# A nanobody against a bacterial PD(D/E)XK endonuclease domain

The surface this nanobody covers is made of helices, neighbouring strands and loops near the C-terminal end of the target, a bacterial PD(D/E)XK endonuclease domain-containing protein. It mixes charged and hydrophobic side chains, and all three binding loops, CDR1, CDR2 and CDR3, reach it.

Target sequence: MRDTRLEAEGAEFLVLAHLLIEGMEAHKAYTTYPGYDVIALNPSKKRQCRIQVKSRYLTGDRVFGIRNFDCDFVVFAKLNRATPRGASPTGGVRPPELYVLPIDVVHKAKTEAKAMNAYRVRLAKIENADSFLNDWSLIKRFLDMDPS

Starting nanobody: QVQLQESGGGLVQAGGSLRLSCAASGRTSIIAVMGWFRKAPGKEREFVAAIRLSVGTTYYADSVKGRFAFSRDNAKNTVYLQMNSLKPEDTAVYYCVAAILYNSGMIKESYYDYWGQGTQVTVSS

Numbering is sequential along each chain and follows no antibody scheme. Every structure and every effect on binding here is a computational prediction, not a measurement. Each variant is built from the baseline, the best design so far, and compared with it.

## CDR1 and CDR3 against the helices

The first substitution is Ser29→Pro in CDR1, where the serine grazes the target's Val105, Lys108, Glu127 and Phe132. This variant is predicted to be a much weaker binder. It has no reliable pose, perhaps because proline restricts the loop's backbone.

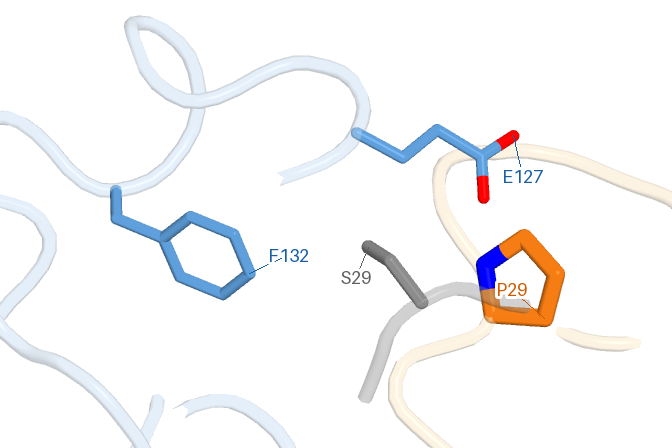
Ser29→Pro laid onto the baseline pose near the target's Glu127 and Phe132, with the old side chain gray, the new one orange and target residues blue. Each close-up shows one of several predicted models, with close polar atoms joined by dashes; the text follows the consensus of the predictions, so the two can differ.

Ile100→Leu alters a CDR3 residue that rests against the target's Arg141 and Phe142. Modelled binding is weaker than in the baseline. Leucine only brushes Arg141, which suggests that branching pattern matters here even when size and hydrophobicity are preserved.

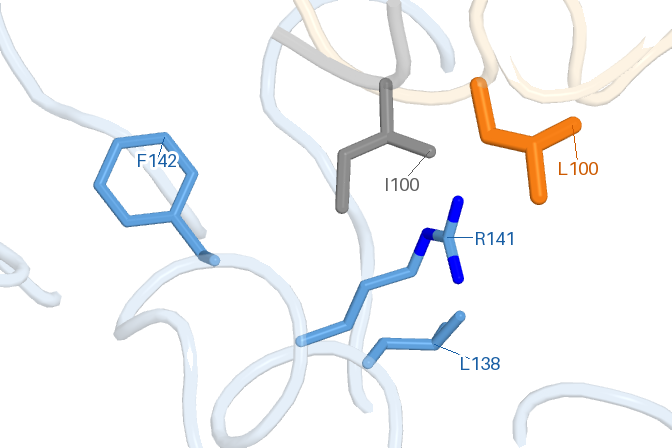
Ile100→Leu with the target's Leu138, Arg141 and Phe142.

Tyr114→Asp replaces a CDR3 ring in marginal contact with the target's Arg141. In the prediction, the binder performs about like the baseline, and the tyrosine stays. Aspartate finds no lasting partner, while the binder's Asn103 gains a hydrogen bond to the target's Arg47. The ring apparently contributes little.

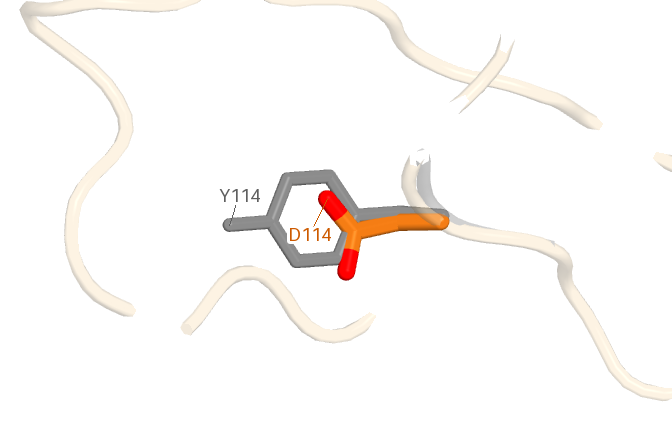
Tyr114→Asp, with the baseline laid onto the new pose and no target residue close enough to draw.

Next door, Asp113→His changes a residue that holds the target's Arg141 by a salt bridge, a backbone hydrogen bond and packing. This seems to hurt predicted binding severely. No dependable pose emerges, probably because the largely neutral histidine cannot replace the charge pair.

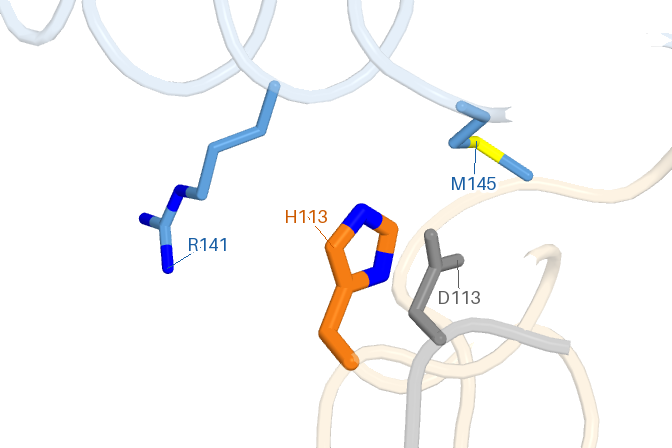
Asp113→His with the target's Arg141 and Met145.

Ala32→His enlarges a CDR1 side chain lying against the target's Asp104. Computed affinity drops sharply. The model cannot place the variant with confidence, and a likely reason is that a ring does not fit where a methyl group sat.

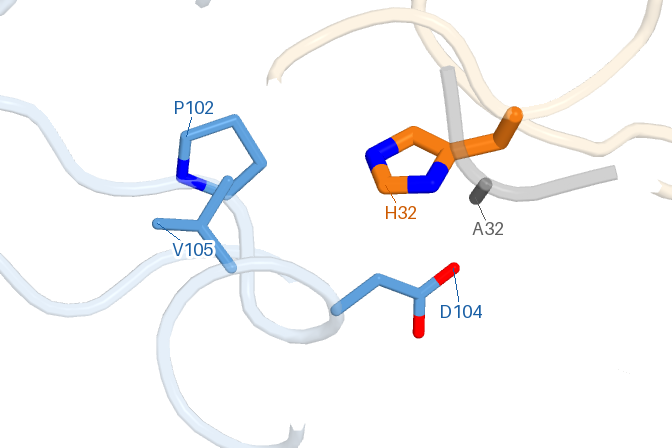
Ala32→His with the target's Pro102, Asp104 and Val105.

Ser29→Ala removes the hydroxyl from the serine that grazes the target's Val105, Lys108, Glu127 and Phe132. The variant is predicted to be the stronger binder and becomes the baseline. Alanine settles against the target's Glu127, and the binder's Leu101, Asn103 and Tyr111 all gain contact with the target's Met145. Unlike proline, alanine may improve local fit without straining the loop, allowing the whole binder to seat slightly differently.

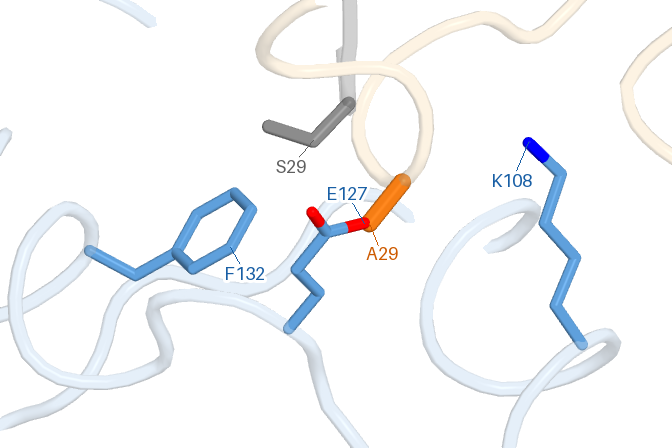
Ser29→Ala with the target's Lys108, Glu127 and Phe132.

## CDR2 and the middle of CDR3

Arg52→Lys, Leu53→Gln and Ser54→Ile come together in CDR2. The arginine forms a salt bridge with the target's Asp104, and the leucine skims the target's Lys108. The serine hydrogen-bonds to Asp104 and lies against both it and the target's His107. Predicted binding is far weaker than in the baseline. The pose becomes uncertain, plausibly because two partners of Asp104 change at once, but no single substitution can be blamed.

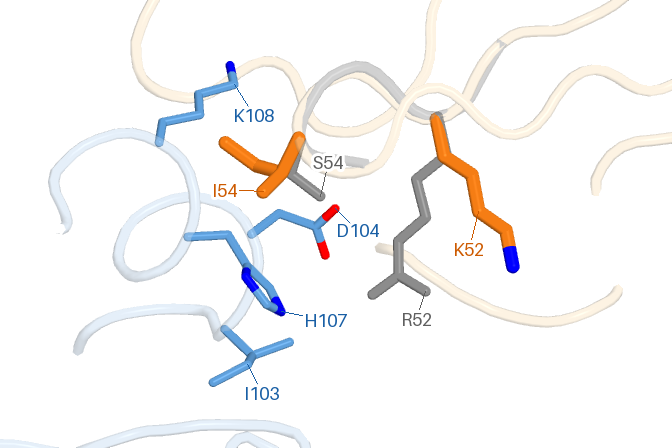
Arg52→Lys and Ser54→Ile laid onto the baseline pose near the target's Ile103, Asp104, His107 and Lys108.

Arg52→Phe changes only the binder's salt-bridge partner for the target's Asp104. In the model, this binder falls far short of the baseline. It has no convincing pose, presumably because an uncharged ring offers the carboxylate nothing to pair with.

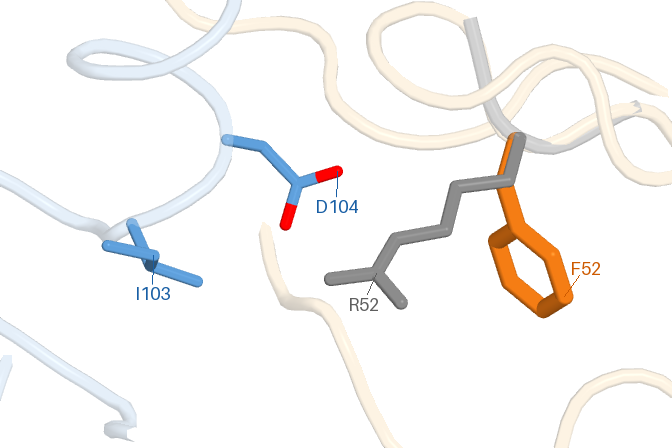
Arg52→Phe laid onto the baseline pose near the target's Ile103 and Asp104.

Tyr102→Thr shrinks a CDR3 residue in light contact with the target's Asp104 and Phe142. It seems to hurt predicted binding. Threonine keeps those light contacts and brushes the target's Met145. The binder's Arg27 and Ile30 gain some packing, while its Ser54 leaves the target's His107. These shifts do not clearly explain the result, though the ring may help shape CDR3.

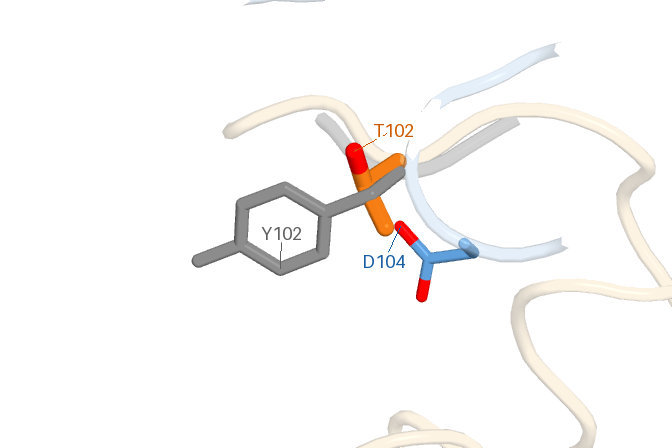
Tyr102→Thr with the target's Asp104.

Asn103→Met alters a CDR3 residue resting on the target's Met145. Computed affinity roughly matches the baseline, so the change is not kept. Methionine lies against the target's Arg47 as well as Met145, and the binder's Arg27 gains contact with the target's Ser131. Extra packing alone seems to buy little here.

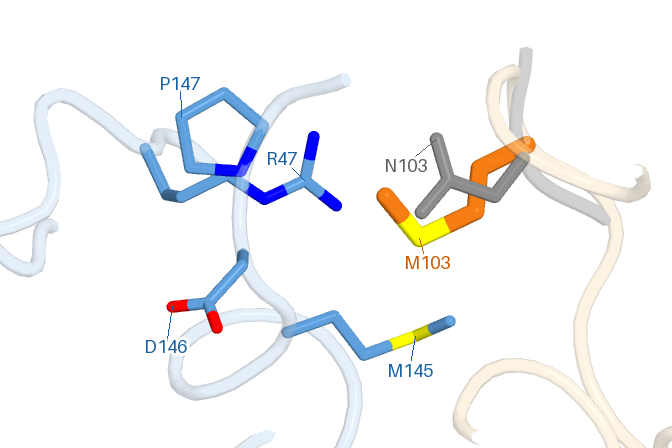
Asn103→Met with the target's Arg47, Met145, Asp146 and Pro147.

Ser54→Pro replaces the CDR2 serine that hydrogen-bonds to the target's Asp104 and touches His107. The variant is expected to be a far weaker binder. No trustworthy pose is found. Proline has neither a hydroxyl nor a backbone NH to donate, and it may also distort the loop.

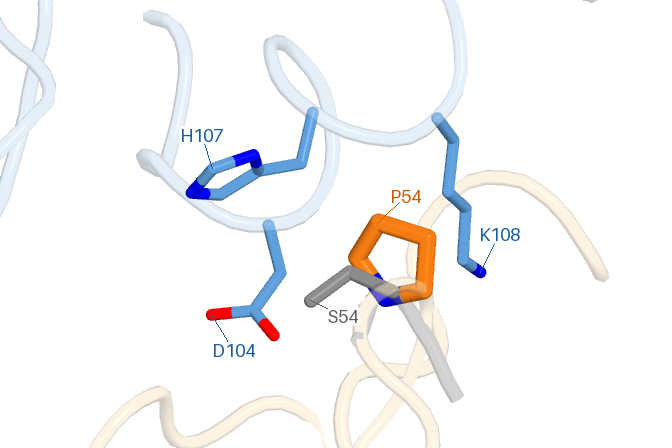
Ser54→Pro laid onto the baseline pose near the target's Asp104, His107 and Lys108.

## The rim of the interface and the target's tail

Gly26→Asn adds a side chain at a CDR1 position with no regular target contact. Modelled binding is much weaker than in the baseline. The pose is unreliable, and contacts do not explain why. The loop may need a backbone shape that glycine adopts most easily.

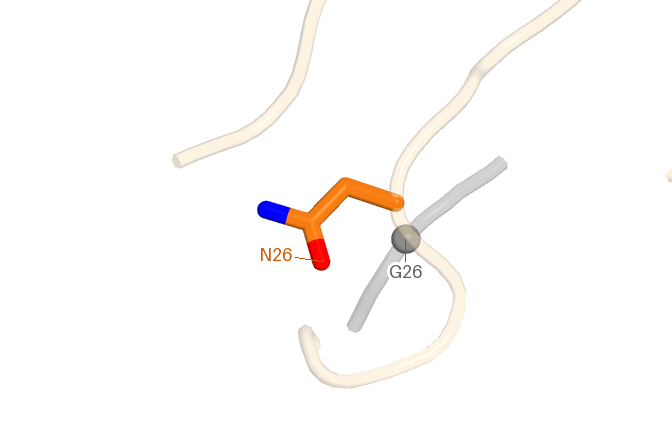
Gly26→Asn, with no target residue close enough to draw.

Tyr111→Trp enlarges a CDR3 ring lying on the target's Met145. This binder is predicted to outperform the baseline and takes its place. Tryptophan keeps Met145, extends onto the target's Asp146 and hydrogen-bonds to that residue's backbone. A broader ring with an NH donor appears well suited to the target's C-terminal tail.

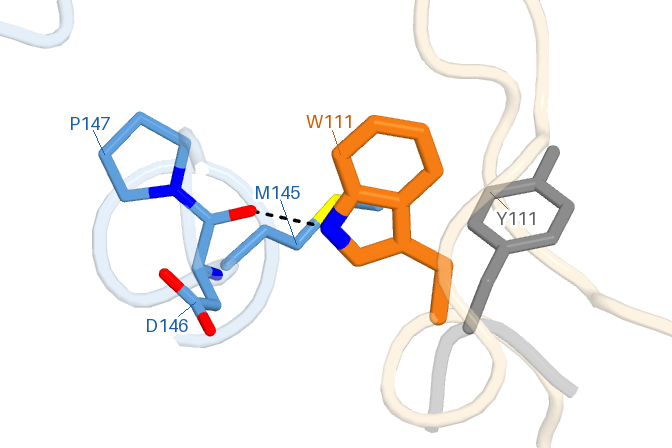
Tyr111→Trp with the target's Met145, Asp146 and Pro147.

Ser54→Glu puts an acid in place of the binder's hydroxyl contact with the target's Asp104, beside His107. It seems to hurt computed binding badly. Glutamate touches the target's Lys108 instead. The binder's Ile31 loses its backbone hydrogen bond to that lysine, and its Leu101 leaves the target's Met145. Repulsion from Asp104 may contribute, but what all the replacements tried at position 54 share is the loss of a small hydrogen-bond donor.

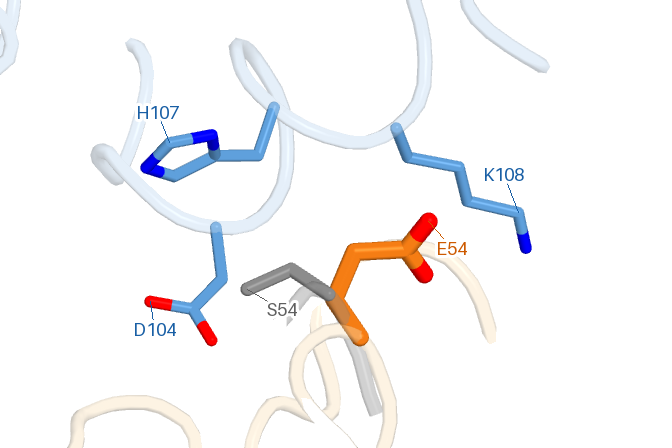
Ser54→Glu with the target's Asp104, His107 and Lys108.

Lys108→Tyr changes the binder's own Lys108, which sits in CDR3 against the target's Ser148. Predicted affinity decreases. Tyrosine makes no stable contact, and the binder's Leu101, Asn103 and Trp111 all lose the target's Met145, the latter two now touching Phe142. The lysine may help hold the tail against CDR3.

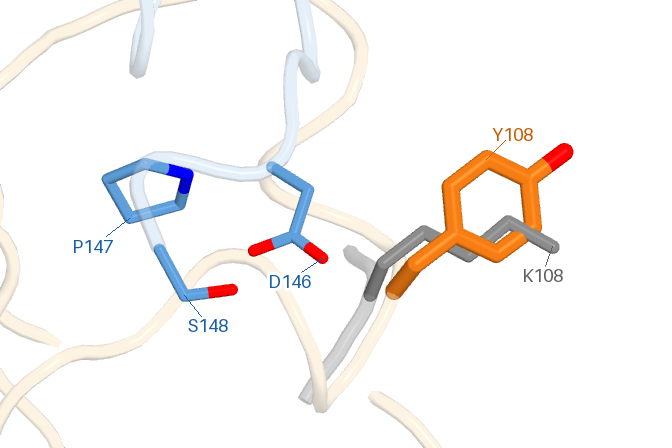
The binder's Lys108→Tyr with the target's Asp146, Pro147 and Ser148.

Tyr102→Phe, Asn103→Glu and Gly105→Asp are combined in CDR3. In the baseline, the tyrosine grazes the target's Asp104 and Phe142, the asparagine hydrogen-bonds to its Arg47 and rests on its Met145, and the glycine has no consistent contact. The variant is predicted to be the stronger binder, and all three substitutions are carried forward.

The new glutamate forms a salt bridge with Arg47 and lies against the target's Met145 and Ser148. The phenylalanine only brushes Asp104, and the aspartate has no lasting partner. Elsewhere, the binder's Arg27 pairs with the target's Asp135, its Ile30 meets Leu138, and its Ser110 backbone bonds to Arg141. The Arg47 charge pair is an attractive explanation, but no variant isolates it.

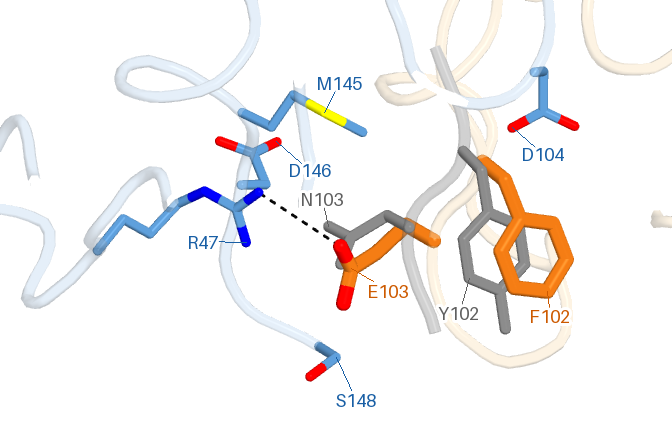
Asn103→Glu and Tyr102→Phe with the target's Arg47, Asp104, Met145, Asp146 and Ser148.

Ile30→His alters a CDR1 residue nestled against the target's Phe132 and Leu138. Modelled binding is far weaker than in the baseline. Histidine keeps only Phe132. The binder's Arg27 loses its packing on the target's Ser131 and its salt bridge to Asp135, and its Trp111 loses a backbone hydrogen bond to Arg141. A polar ring probably fits this hydrophobic patch poorly and unsettles other contacts.

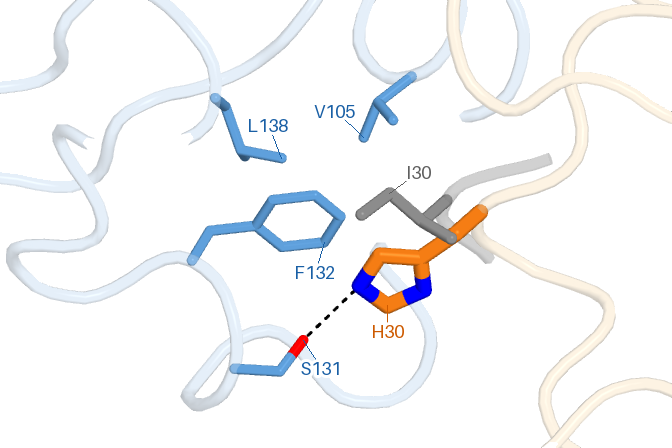
Ile30→His with the target's Val105, Ser131, Phe132 and Leu138.

Ser110→Arg lengthens a CDR3 residue that hydrogen-bonds to the target's Asp146 and, through its backbone, to Arg141. The binder is predicted to underperform the baseline. Arginine keeps the backbone bond and pairs with the target's Asp144, but gives up Asp146 and approaches the like-charged Lys45. The binder's Trp111 gains the target's Arg47 and Asp144, while its Leu101 and Glu103 lose Met145, and Glu103 also loses Ser148. The new salt bridge apparently does not repay the repulsion and lost packing.

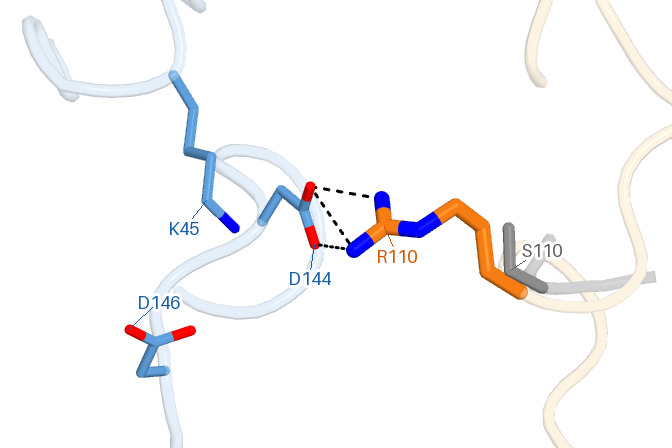
Ser110→Arg with the target's Lys45, Asp144 and Asp146.

## The whole interface

The best design carries Ser29→Ala, Tyr102→Phe, Asn103→Glu, Gly105→Asp and Tyr111→Trp. It is predicted to bind far better than the starting nanobody, with a confidently modelled interface.

Final nanobody: QVQLQESGGGLVQAGGSLRLSCAASGRTAIIAVMGWFRKAPGKEREFVAAIRLSVGTTYYADSVKGRFAFSRDNAKNTVYLQMNSLKPEDTAVYYCVAAILFESDMIKESWYDYWGQGTQVTVSS

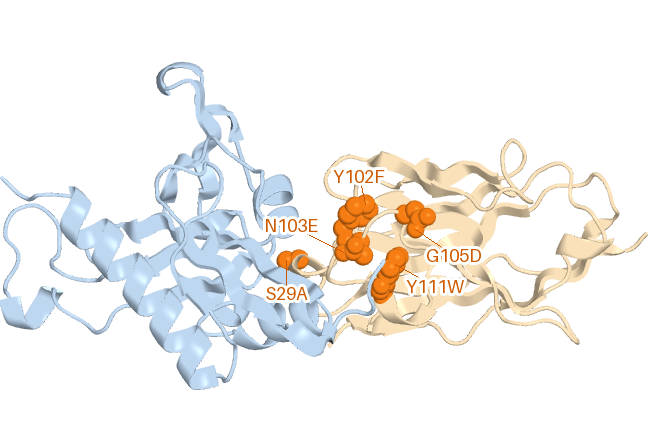
The final complex, with the target pale blue, the binder pale orange and side chains that differ from the start as orange spheres.

On the helices, the predictions favor specific partners for two target charges. Asp104 is best served by the binder's Arg52 and small, hydrogen-bonding Ser54, with a compact Ala32 alongside, and Arg141 by the binder's acidic Asp113. The target's Phe132 and Leu138 suit an aliphatic residue at binder position 30, flanked by Ala29 and by Arg27, which pairs with the target's Asp135. Isoleucine is preferred to leucine at binder position 100.

At the tail, the predictions favor keeping the target's Met145 covered by the binder's Leu101, Glu103 and large aromatic Trp111, with Lys108 and Ser110 supplying hydrogen bonds nearby. An acid facing the target's Arg47 and a ring at binder position 102 belong to the favored design, though their individual roles are less certain.

The predictions argue against proline at binder positions 29 and 54, replacing Gly26, bulk at 32, a polar ring at 30, an acid at 54 and a long positive side chain at 110. They also argue against removing the charges at 52 and 113 or pulling CDR3 away from the target's Met145.